# Fitting a nanobody to a cyclophilin-like domain

The surface covered by the binder was built largely from strands, which displayed nonpolar and aromatic side chains alongside charged ones, with loops and a short helical stretch completing the site. It belonged to a cyclophilin TM1367-like domain-containing protein from the TACK group.

Target sequence: MKRLRVYTKATGFVEIELLYDRNPKTVNAVLRVLPIESMALRWGDEVYFEVPVYIEKENAQEIVEKGDVAYWDTGHCICIFFGPTPATMRDEIRAAEPVNVFGRVIGDPEVFRRVRSGDKIRLELVRS

Starting nanobody: EVQLVESGGGLVQAGGSLRLSCVASGIVGSLGHMAWYRQPPGNERDWVATIFRGHGIYADSVKGRFTVSRDNAKNTLYLQMNSLEPEDTATYYCWDERGEIWGQGTLVTVSS

Modelled complex:
């Protein structure tokens, strides 16, 4: 089973498991462009970054779970959710628009609280 | 140094309209993203709208009534507010996401 890892200076390496069953086209599109180097942006308890992926909504959803990693087609961004966002109404985690969830953080997603807008971020395939 | 200055607030009757402006001054080579937040009296700041690459993204409470836009030549973010309701009463703040910078705010009061 393939894994990704994301790196920032604030978090170190954090591994991501791929969720092939939910959004397989999105998984494949992300894999084709790795490694990705970008700049992180914070939006509440979400870190997101622009990626060279240009696909549409697949099995998109607005309500996500802690640790979900998703693709946002409007902005061509990968999003990592670790808690409430500015769009959140109650005890949910809500994306600003429906997103293609394609991965899940392995370990404690709260480490992404250390990331600030402007931080360099890298996404790559884990090699054994 | 980047500075954000909001204007256009005031008193308006329910059902009315206002257009808010947020002028960014200083050195702006921004690829960043800008947003509007509001703070109702006695409450915390709430997200209202974000502009990202020219696309407007809105909180559910304002969808269909508010429109965010940007004039890059003037480094100005706008919020067009239509069909105003008393619950839209708040101090409205401009936010530059990349710089994590707030403006000073502009007060909007919507009377019933």
């Amino acid at each position: 089973m393939k894994r990704l890892r994301v790196y920032t200076k604030a978090t170190g390496f954090v591994e991501i498991e791929l969720l092939y069953d939910r959004n397989p086209k999105t998984v494949n599109a992300v894999l084709r462009v790795l490694p990705i180097e970008s700049m992180a942006l914070r939006w509440g308890d979400e870190v997101y970054f622009e990626v060279p992926v240009y696909i549409e909504k697949e099995n998109a959803q607005e309500i996500v779970e802690k640790g979900d990693v998703a693709y946002w087609d409007t902005g061509h961004c990968i999003c990592i959710f670790f808690g409430p966002t500015p769009a959140t109404m109650r005890d949910e985690i809500r994306a600003a628009e429906p997103v293609n969830v394609f991965g899940r953080v392995i370990g404690d997603p709260e480490v992404f609280r250390r990331v600030r807008s402007g931080d360099k971020i890298r996404l790559e395939l884990v090699r054994s | 140094e980047v500075q954000l200055v909001e204007s256009g607030g005031g008193l308006v009757q329910a059902g009315g309209s206002l257009r808010l402006s947020c002028v960014a001054s200083g050195i702006v080579g921004s690829l960043g993203h800008m947003a509007w937040y509001r703070q109702p009296p006695g409450n915390e700041r709430d997200w209202v709208a974000t502009i990202f690459r020219g696309h407007g993204i809105y909180a559910d409470s304002v969808k269909g009534r508010f429109t965010v836009s940007r004039d890059n030549a003037k480094n100005t973010l706008y919020l067009q507010m239509n069909s105003l309701e008393p619950e839209d009463t708040a101090t409205y703040y401009c936010w530059d996401e990349r710089g994590e910078i707030w403006g000073q705010g502009t007060l909007v009061t919507v009377s019933s």

All structures and outcomes here were computed, and none has been checked by experiment. Numbering runs sequentially along each chain and follows no antibody scheme.

At the start, binder F52 in CDR2 lay among target Y48, W72, G75 and C77, while framework W47 rested against target W43, P86 and A87. Each trial altered the parent sequence, meaning the best design so far, and was compared with it.

## Trial 1: R53K and R98L

Predicted binding improved with R53K and R98L. In CDR2, K53 kept the salt bridge to target E50 and lay against that residue, but gave up arginine's hydrogen bond to the target G75 backbone. Binder F52 also reached E50. In CDR3, R98 had only grazed target S117, whereas L98 settled against it and M39. Leucine plausibly suited the nonpolar methionine, though neither change was tested alone. Both were carried forward.

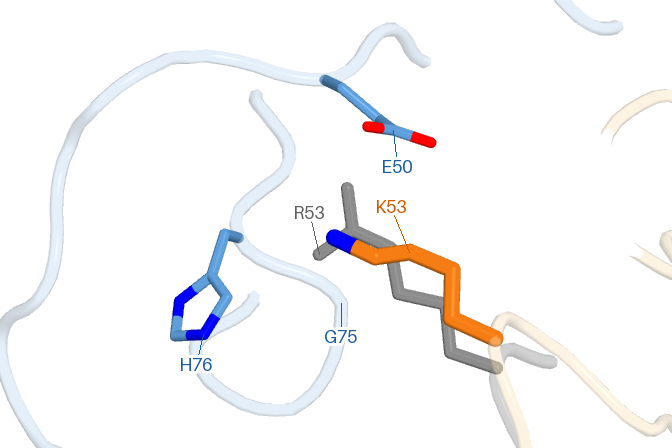
R53K beside target E50, G75 and H76, with the old side chain gray, the new one orange and target residues blue. Throughout, dashed lines are the polar contacts of just the one model drawn; only those that persist from model to model count as bonds in the text.

## Trial 2: G32D

The G32D form was predicted to grip the target far more tightly. Neither residue at this CDR1 position made a steady target contact, so the contacts did not explain the gain. Replacing a flexible glycine may have steadied the loop. D32 joined the parent sequence.

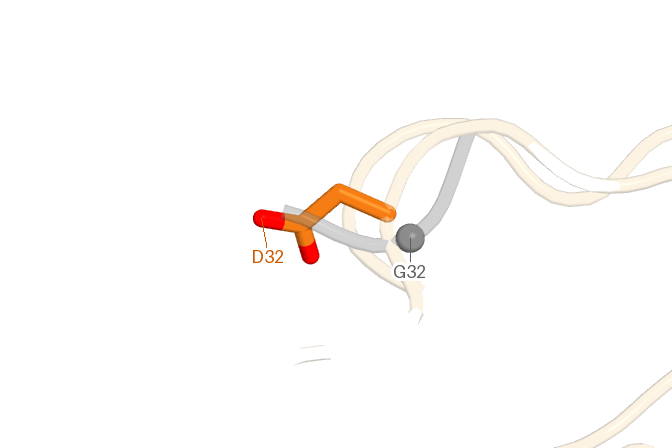
G32D, with no target residue near enough to be drawn.

## Trial 3: E97D and L98K

The binder bearing E97D and L98K was modelled as engaging the target far less tightly than the parent sequence. In CDR3, the shorter D97 kept the hydrogen bond to target Y48 but no longer lay against it. K98 merely brushed target M39, L41 and S117, where leucine had sat snugly. Both losses of close contact may have mattered, and the pair was dropped.

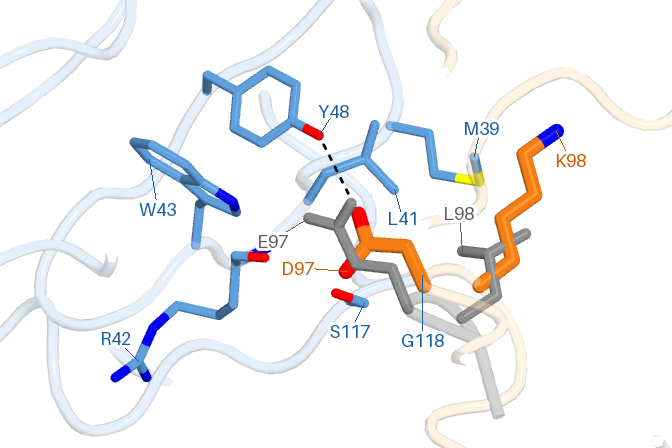
E97D and L98K among target M39, L41, Y48 and S117.

## Trial 4: E97K and E100K

The E97K and E100K variant showed much poorer predicted binding. In the parent sequence, binder E97 hydrogen-bonded to target Y48, and binder E100, also in CDR3, formed a salt bridge with target R116. The variant could not be placed reliably, so its contacts were unknown. Repulsion between K100 and R116 was one possible cause. Neither change was kept.

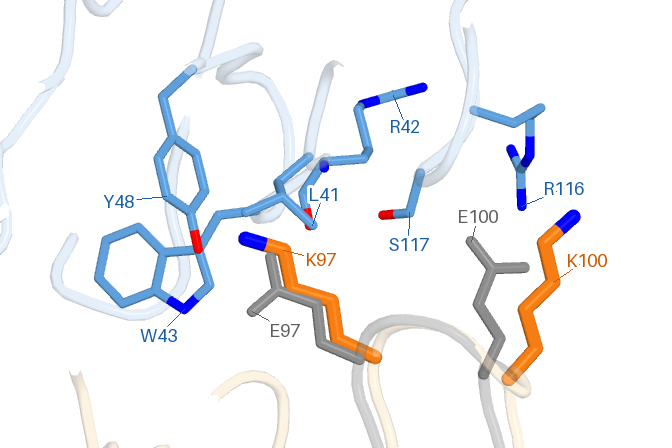
E97K and E100K laid onto the earlier design's pose, near target Y48, R116 and S117.

## Trial 5: I57F and E100F

The variant with I57F and E100F was predicted to be strongly affinity-lowering. In CDR2, F57 retained target W72 and A96 but exchanged target E97 for W43. F100 lay against target S117 and could not replace the salt bridge to R116.

The effects spread: binder E97 switched its hydrogen bond from target Y48 to S117, binder F52 traded target E50 for L41, and framework Y37 lost target P86. The bulky rings may have shifted the fit, and both were discarded.

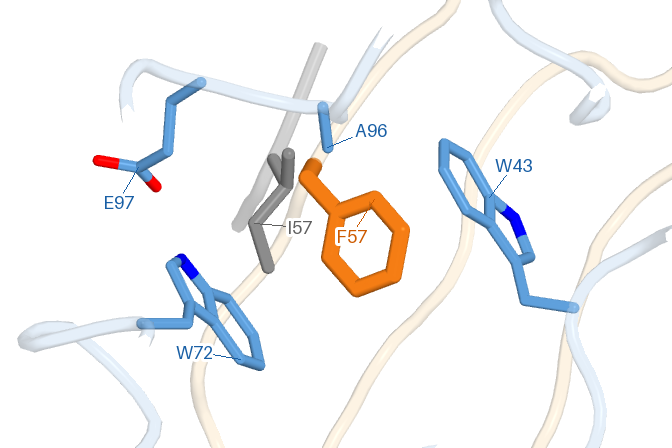
I57F beside target W43, W72, A96 and E97.

## Trial 6: F52L and K53L

For F52L with K53L, the computed effect on binding was highly unfavorable. L52 still met target Y48 and W72 but lost E50, G75 and C77. L53 touched target E50 without being able to pair with its charge, and binder E97 no longer rested against Y48. A smaller side chain and a missing salt bridge were both plausible costs, and the parent sequence stood.

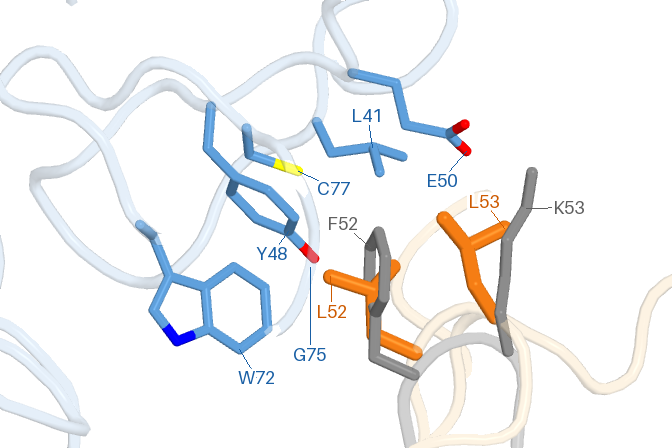
F52L and K53L near target Y48, E50, W72, G75 and C77.

## Trial 7: E97N

Predicted binding held with E97N. The binder's glutamate had leaned on target Y48 and hydrogen-bonded to it, whereas asparagine bonded to target S117 and the R42 backbone. The new polar partners apparently compensated, suggesting that negative charge was not essential here. With no gain, E97 stayed.

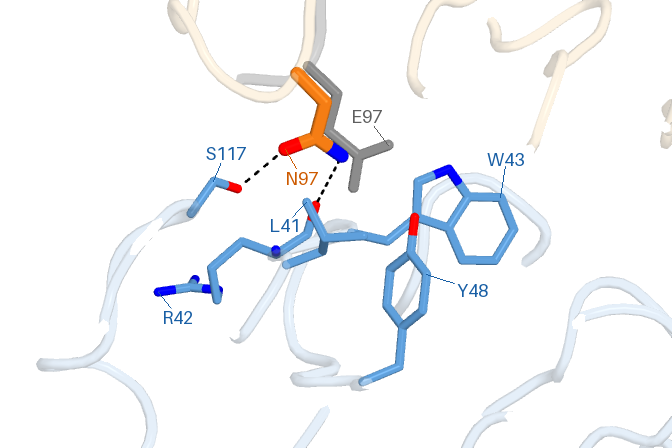
E97N among target R42, Y48 and S117.

## Trial 8: L98K

The L98K form was expected to grip the target less tightly. Lysine retained target M39 but lost L41 and S117, and binder I57 slipped from target A96. A charged tip probably suited this largely nonpolar patch less well than leucine's branched end. The loss was milder than in trial 3, suggesting that E97D had added to the damage there. L98 was retained.

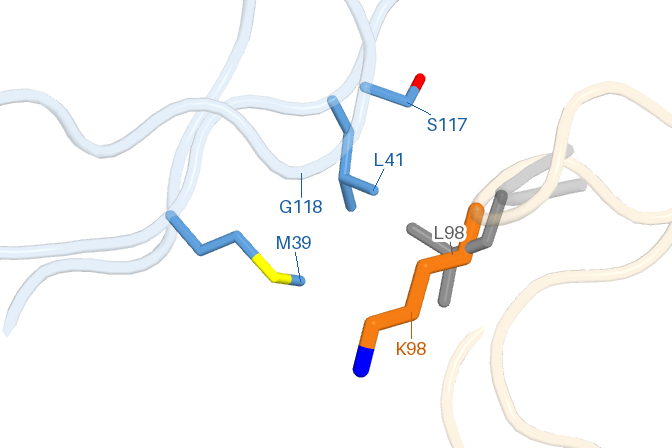
L98K beside target M39, L41 and S117.

## Trial 9: F52W

The binder bearing F52W was predicted to engage the target much less tightly than the parent sequence. Tryptophan kept all of phenylalanine's partners and added target L41, while binder K53 lost its close side-chain packing with target E50. The larger ring may have crowded its neighbor, so a wider reach need not mean a better fit. The change was dropped.

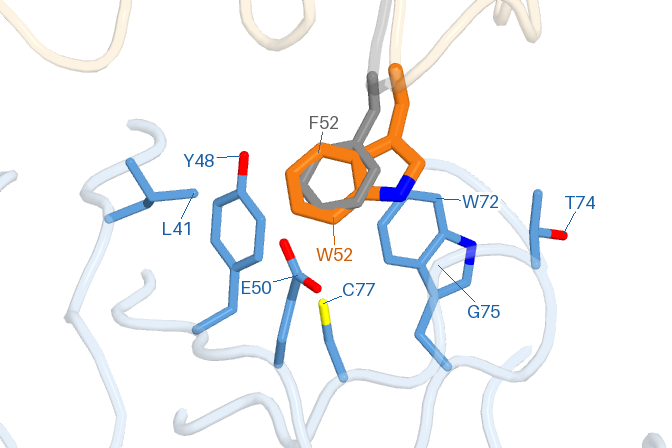
F52W among target L41, Y48, E50, W72, G75 and C77.

## Trial 10: F52L

The F52L variant showed far poorer computed binding. Of phenylalanine's target partners, leucine kept only W72, and binder K53 again ceased to lie against E50. This change alone was therefore enough for a loss as severe as that in trial 6. With smaller and larger replacements both faring badly, the site appeared matched to a phenyl ring, and F52 stayed.

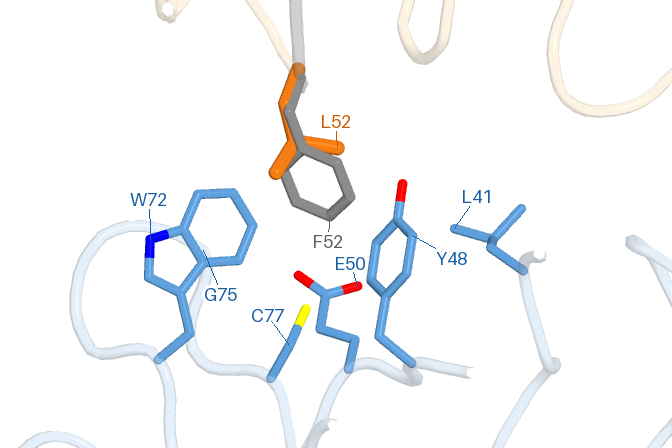
F52L near target Y48, E50, W72, G75 and C77.

## Trial 11: E97L and E100I

The variant with E97L and E100I was modelled as sharply affinity-lowering. Binder L97 lost the hydrogen bond to target Y48 and only skimmed Y48 and S117. I100 lost the salt bridge to target R116 and scarcely reached S117. Target L41 also exchanged binder H33 for F52. The nonpolar side chains seemed to offer little in return for the polar bonds, and neither was kept.

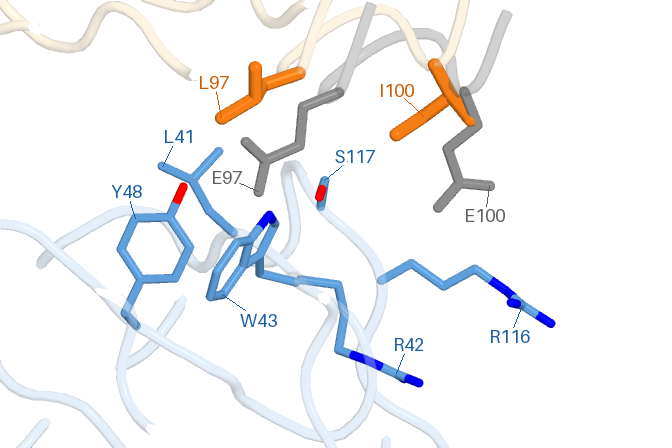
E97L and E100I near target Y48, R116 and S117.

## Trial 12: H33F

The predicted effect of H33F on binding was neutral. Both rings at this CDR1 position rested against target L41, suggesting that either flat side chain could cover the leucine. H33 remained.

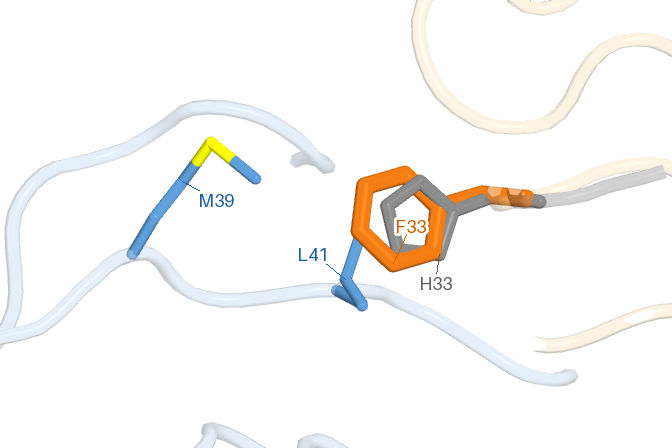
H33F beside target M39 and L41.

## Trial 13: V28G and G54E

Computed binding improved with V28G and G54E. Neither position 28 in CDR1 nor position 54 in CDR2 touched the target steadily, before or after. Elsewhere, binder H55 gained a hydrogen bond to the target T74 backbone, and binder D60 no longer sat close to the like-charged target E62, although K53 lay less closely against target E50. The benefit was presumably indirect and could not be assigned to either change. Both entered the parent sequence.

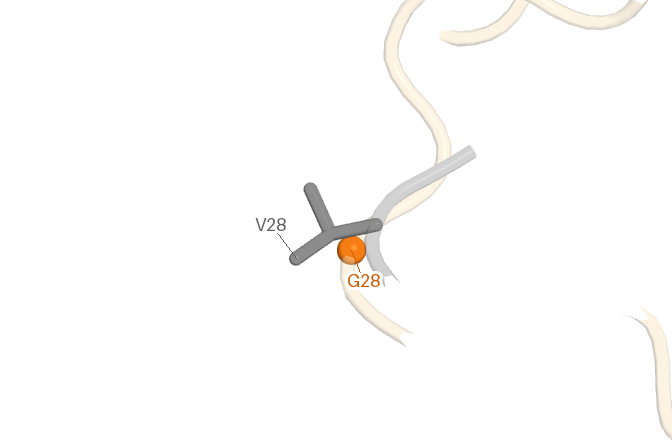
V28G, with no target residue close enough to appear.

## Trial 14: G29A and I57V

The form with G29A and I57V was predicted to grip the target about as tightly as the parent sequence. Position 29 in CDR1 had no lasting target contact either way. The smaller V57 kept target E97 and exchanged W72 for A96, apparently a fair trade. Neither change was adopted.

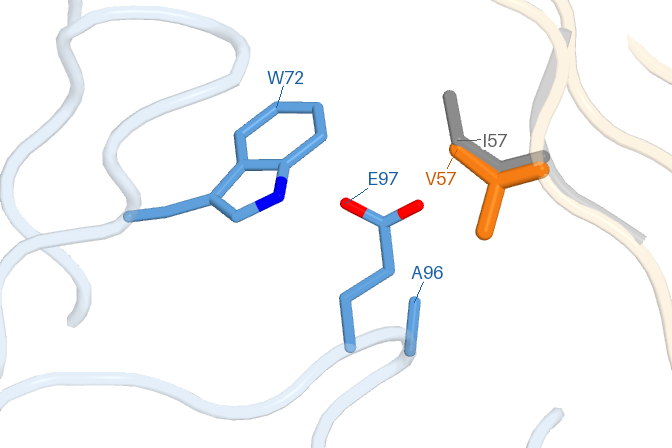
I57V beside target W72, A96 and E97.

## Trial 15: I57V and L98P

The binder bearing I57V and L98P was expected to engage the target less tightly than the parent sequence. V57 kept target W72 and E97 and added A96, while P98 kept target L41 but lost M39. Since valine had been tolerated in trial 14, proline's short reach and constrained backbone were the likelier causes. The pair was set aside.

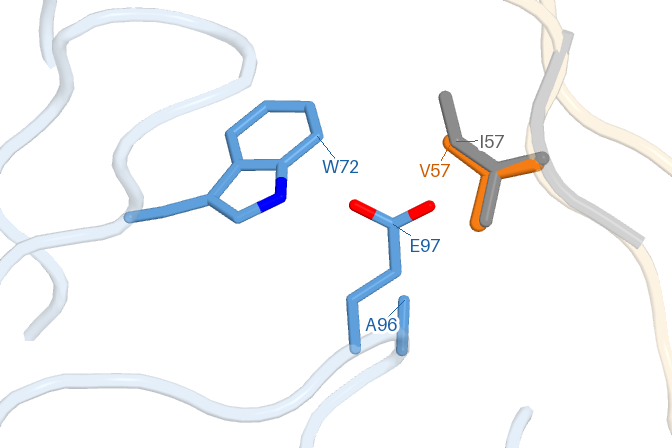
I57V near target W72, A96 and E97.

## Trial 16: I57V and L98F

The I57V and L98F variant showed poorer predicted binding. V57 again added target A96, while F98 kept target M39 but traded L41 for G118. Binder E97 and E100 lost their hydrogen bonds to target S117, and binder D60 again approached target E62. The ring may have displaced CDR3, though it was not tested alone. The parent sequence stood.

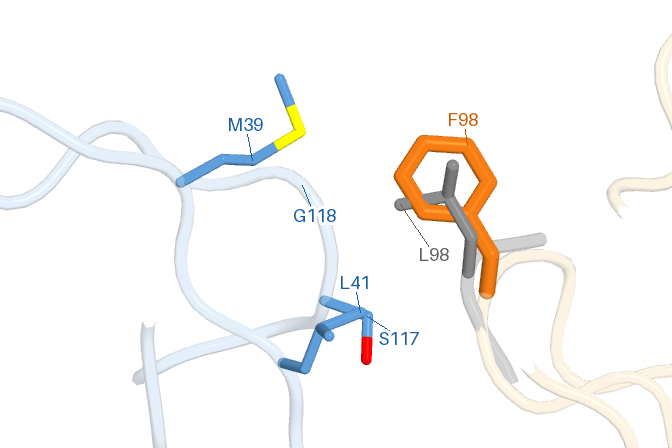
L98F among target M39, L41, S117 and G118.

## Trial 17: H55F and E97L

The variant with H55F and E97L was predicted to be affinity-lowering. In CDR2, F55 still touched target T74 but could not hydrogen-bond to its backbone. Binder L97 kept its own backbone bond to target S117 but lost Y48 entirely. Either missing polar bond could have contributed, and both changes were discarded.

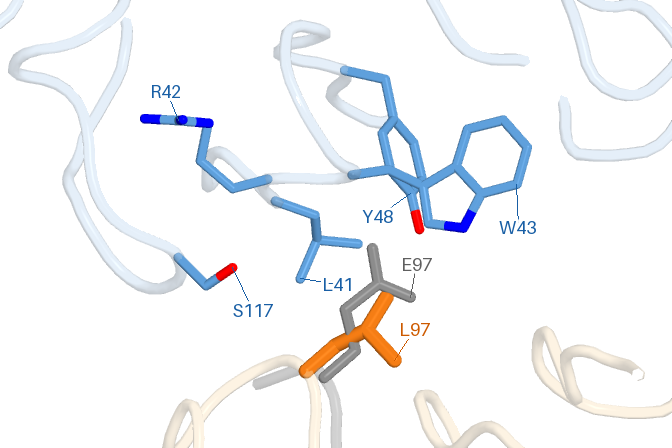
E97L near target L41, Y48 and S117.

## What this target wants from a binder

The best design came from trial 13 and carried V28G, G32D, R53K, G54E and R98L. Its interface was modelled with confidence, and its predicted binding was far better than the starting nanobody's.

Final sequence: EVQLVESGGGLVQAGGSLRLSCVASGIGGSLDHMAWYRQPPGNERDWVATIFKEHGIYADSVKGRFTVSRDNAKNTLYLQMNSLEPEDTATYYCWDELGEIWGQGTLVTVSS

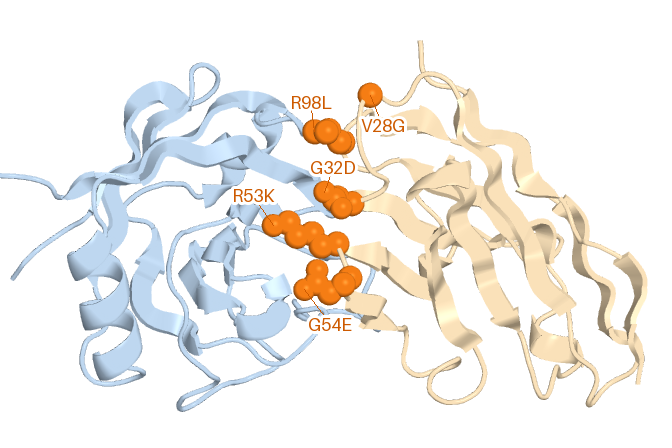
The whole final complex, with the target pale blue, the binder pale orange and side chains that differ from the start as orange spheres.

The predictions favored a nonpolar center of the right size: binder F52 among target Y48, E50, W72, G75 and C77, and binder L98 against target M39 and L41. In support, binder position 33 accepted histidine or phenylalanine over target L41, and position 57 accepted isoleucine or valine near target W72 and E97. Framework W47 covered target W43, P86 and A87 but was never varied.

Around this center, the predictions favored polar partners: binder K53 for target E50, H55 for the target T74 backbone, glutamate or asparagine at binder position 97, and E100 near target R116 and S117. They also favored D32, and G28 together with E54, although none made steady target contact.

The changes to avoid, on these predictions, were leucine or tryptophan at binder position 52 and lysine at 98. Proline or phenylalanine at 98, aspartate at 97, phenylalanine at 55 or 57, and nonpolar or positive side chains at 97 and 100 also fared poorly, though each was tested only alongside another change.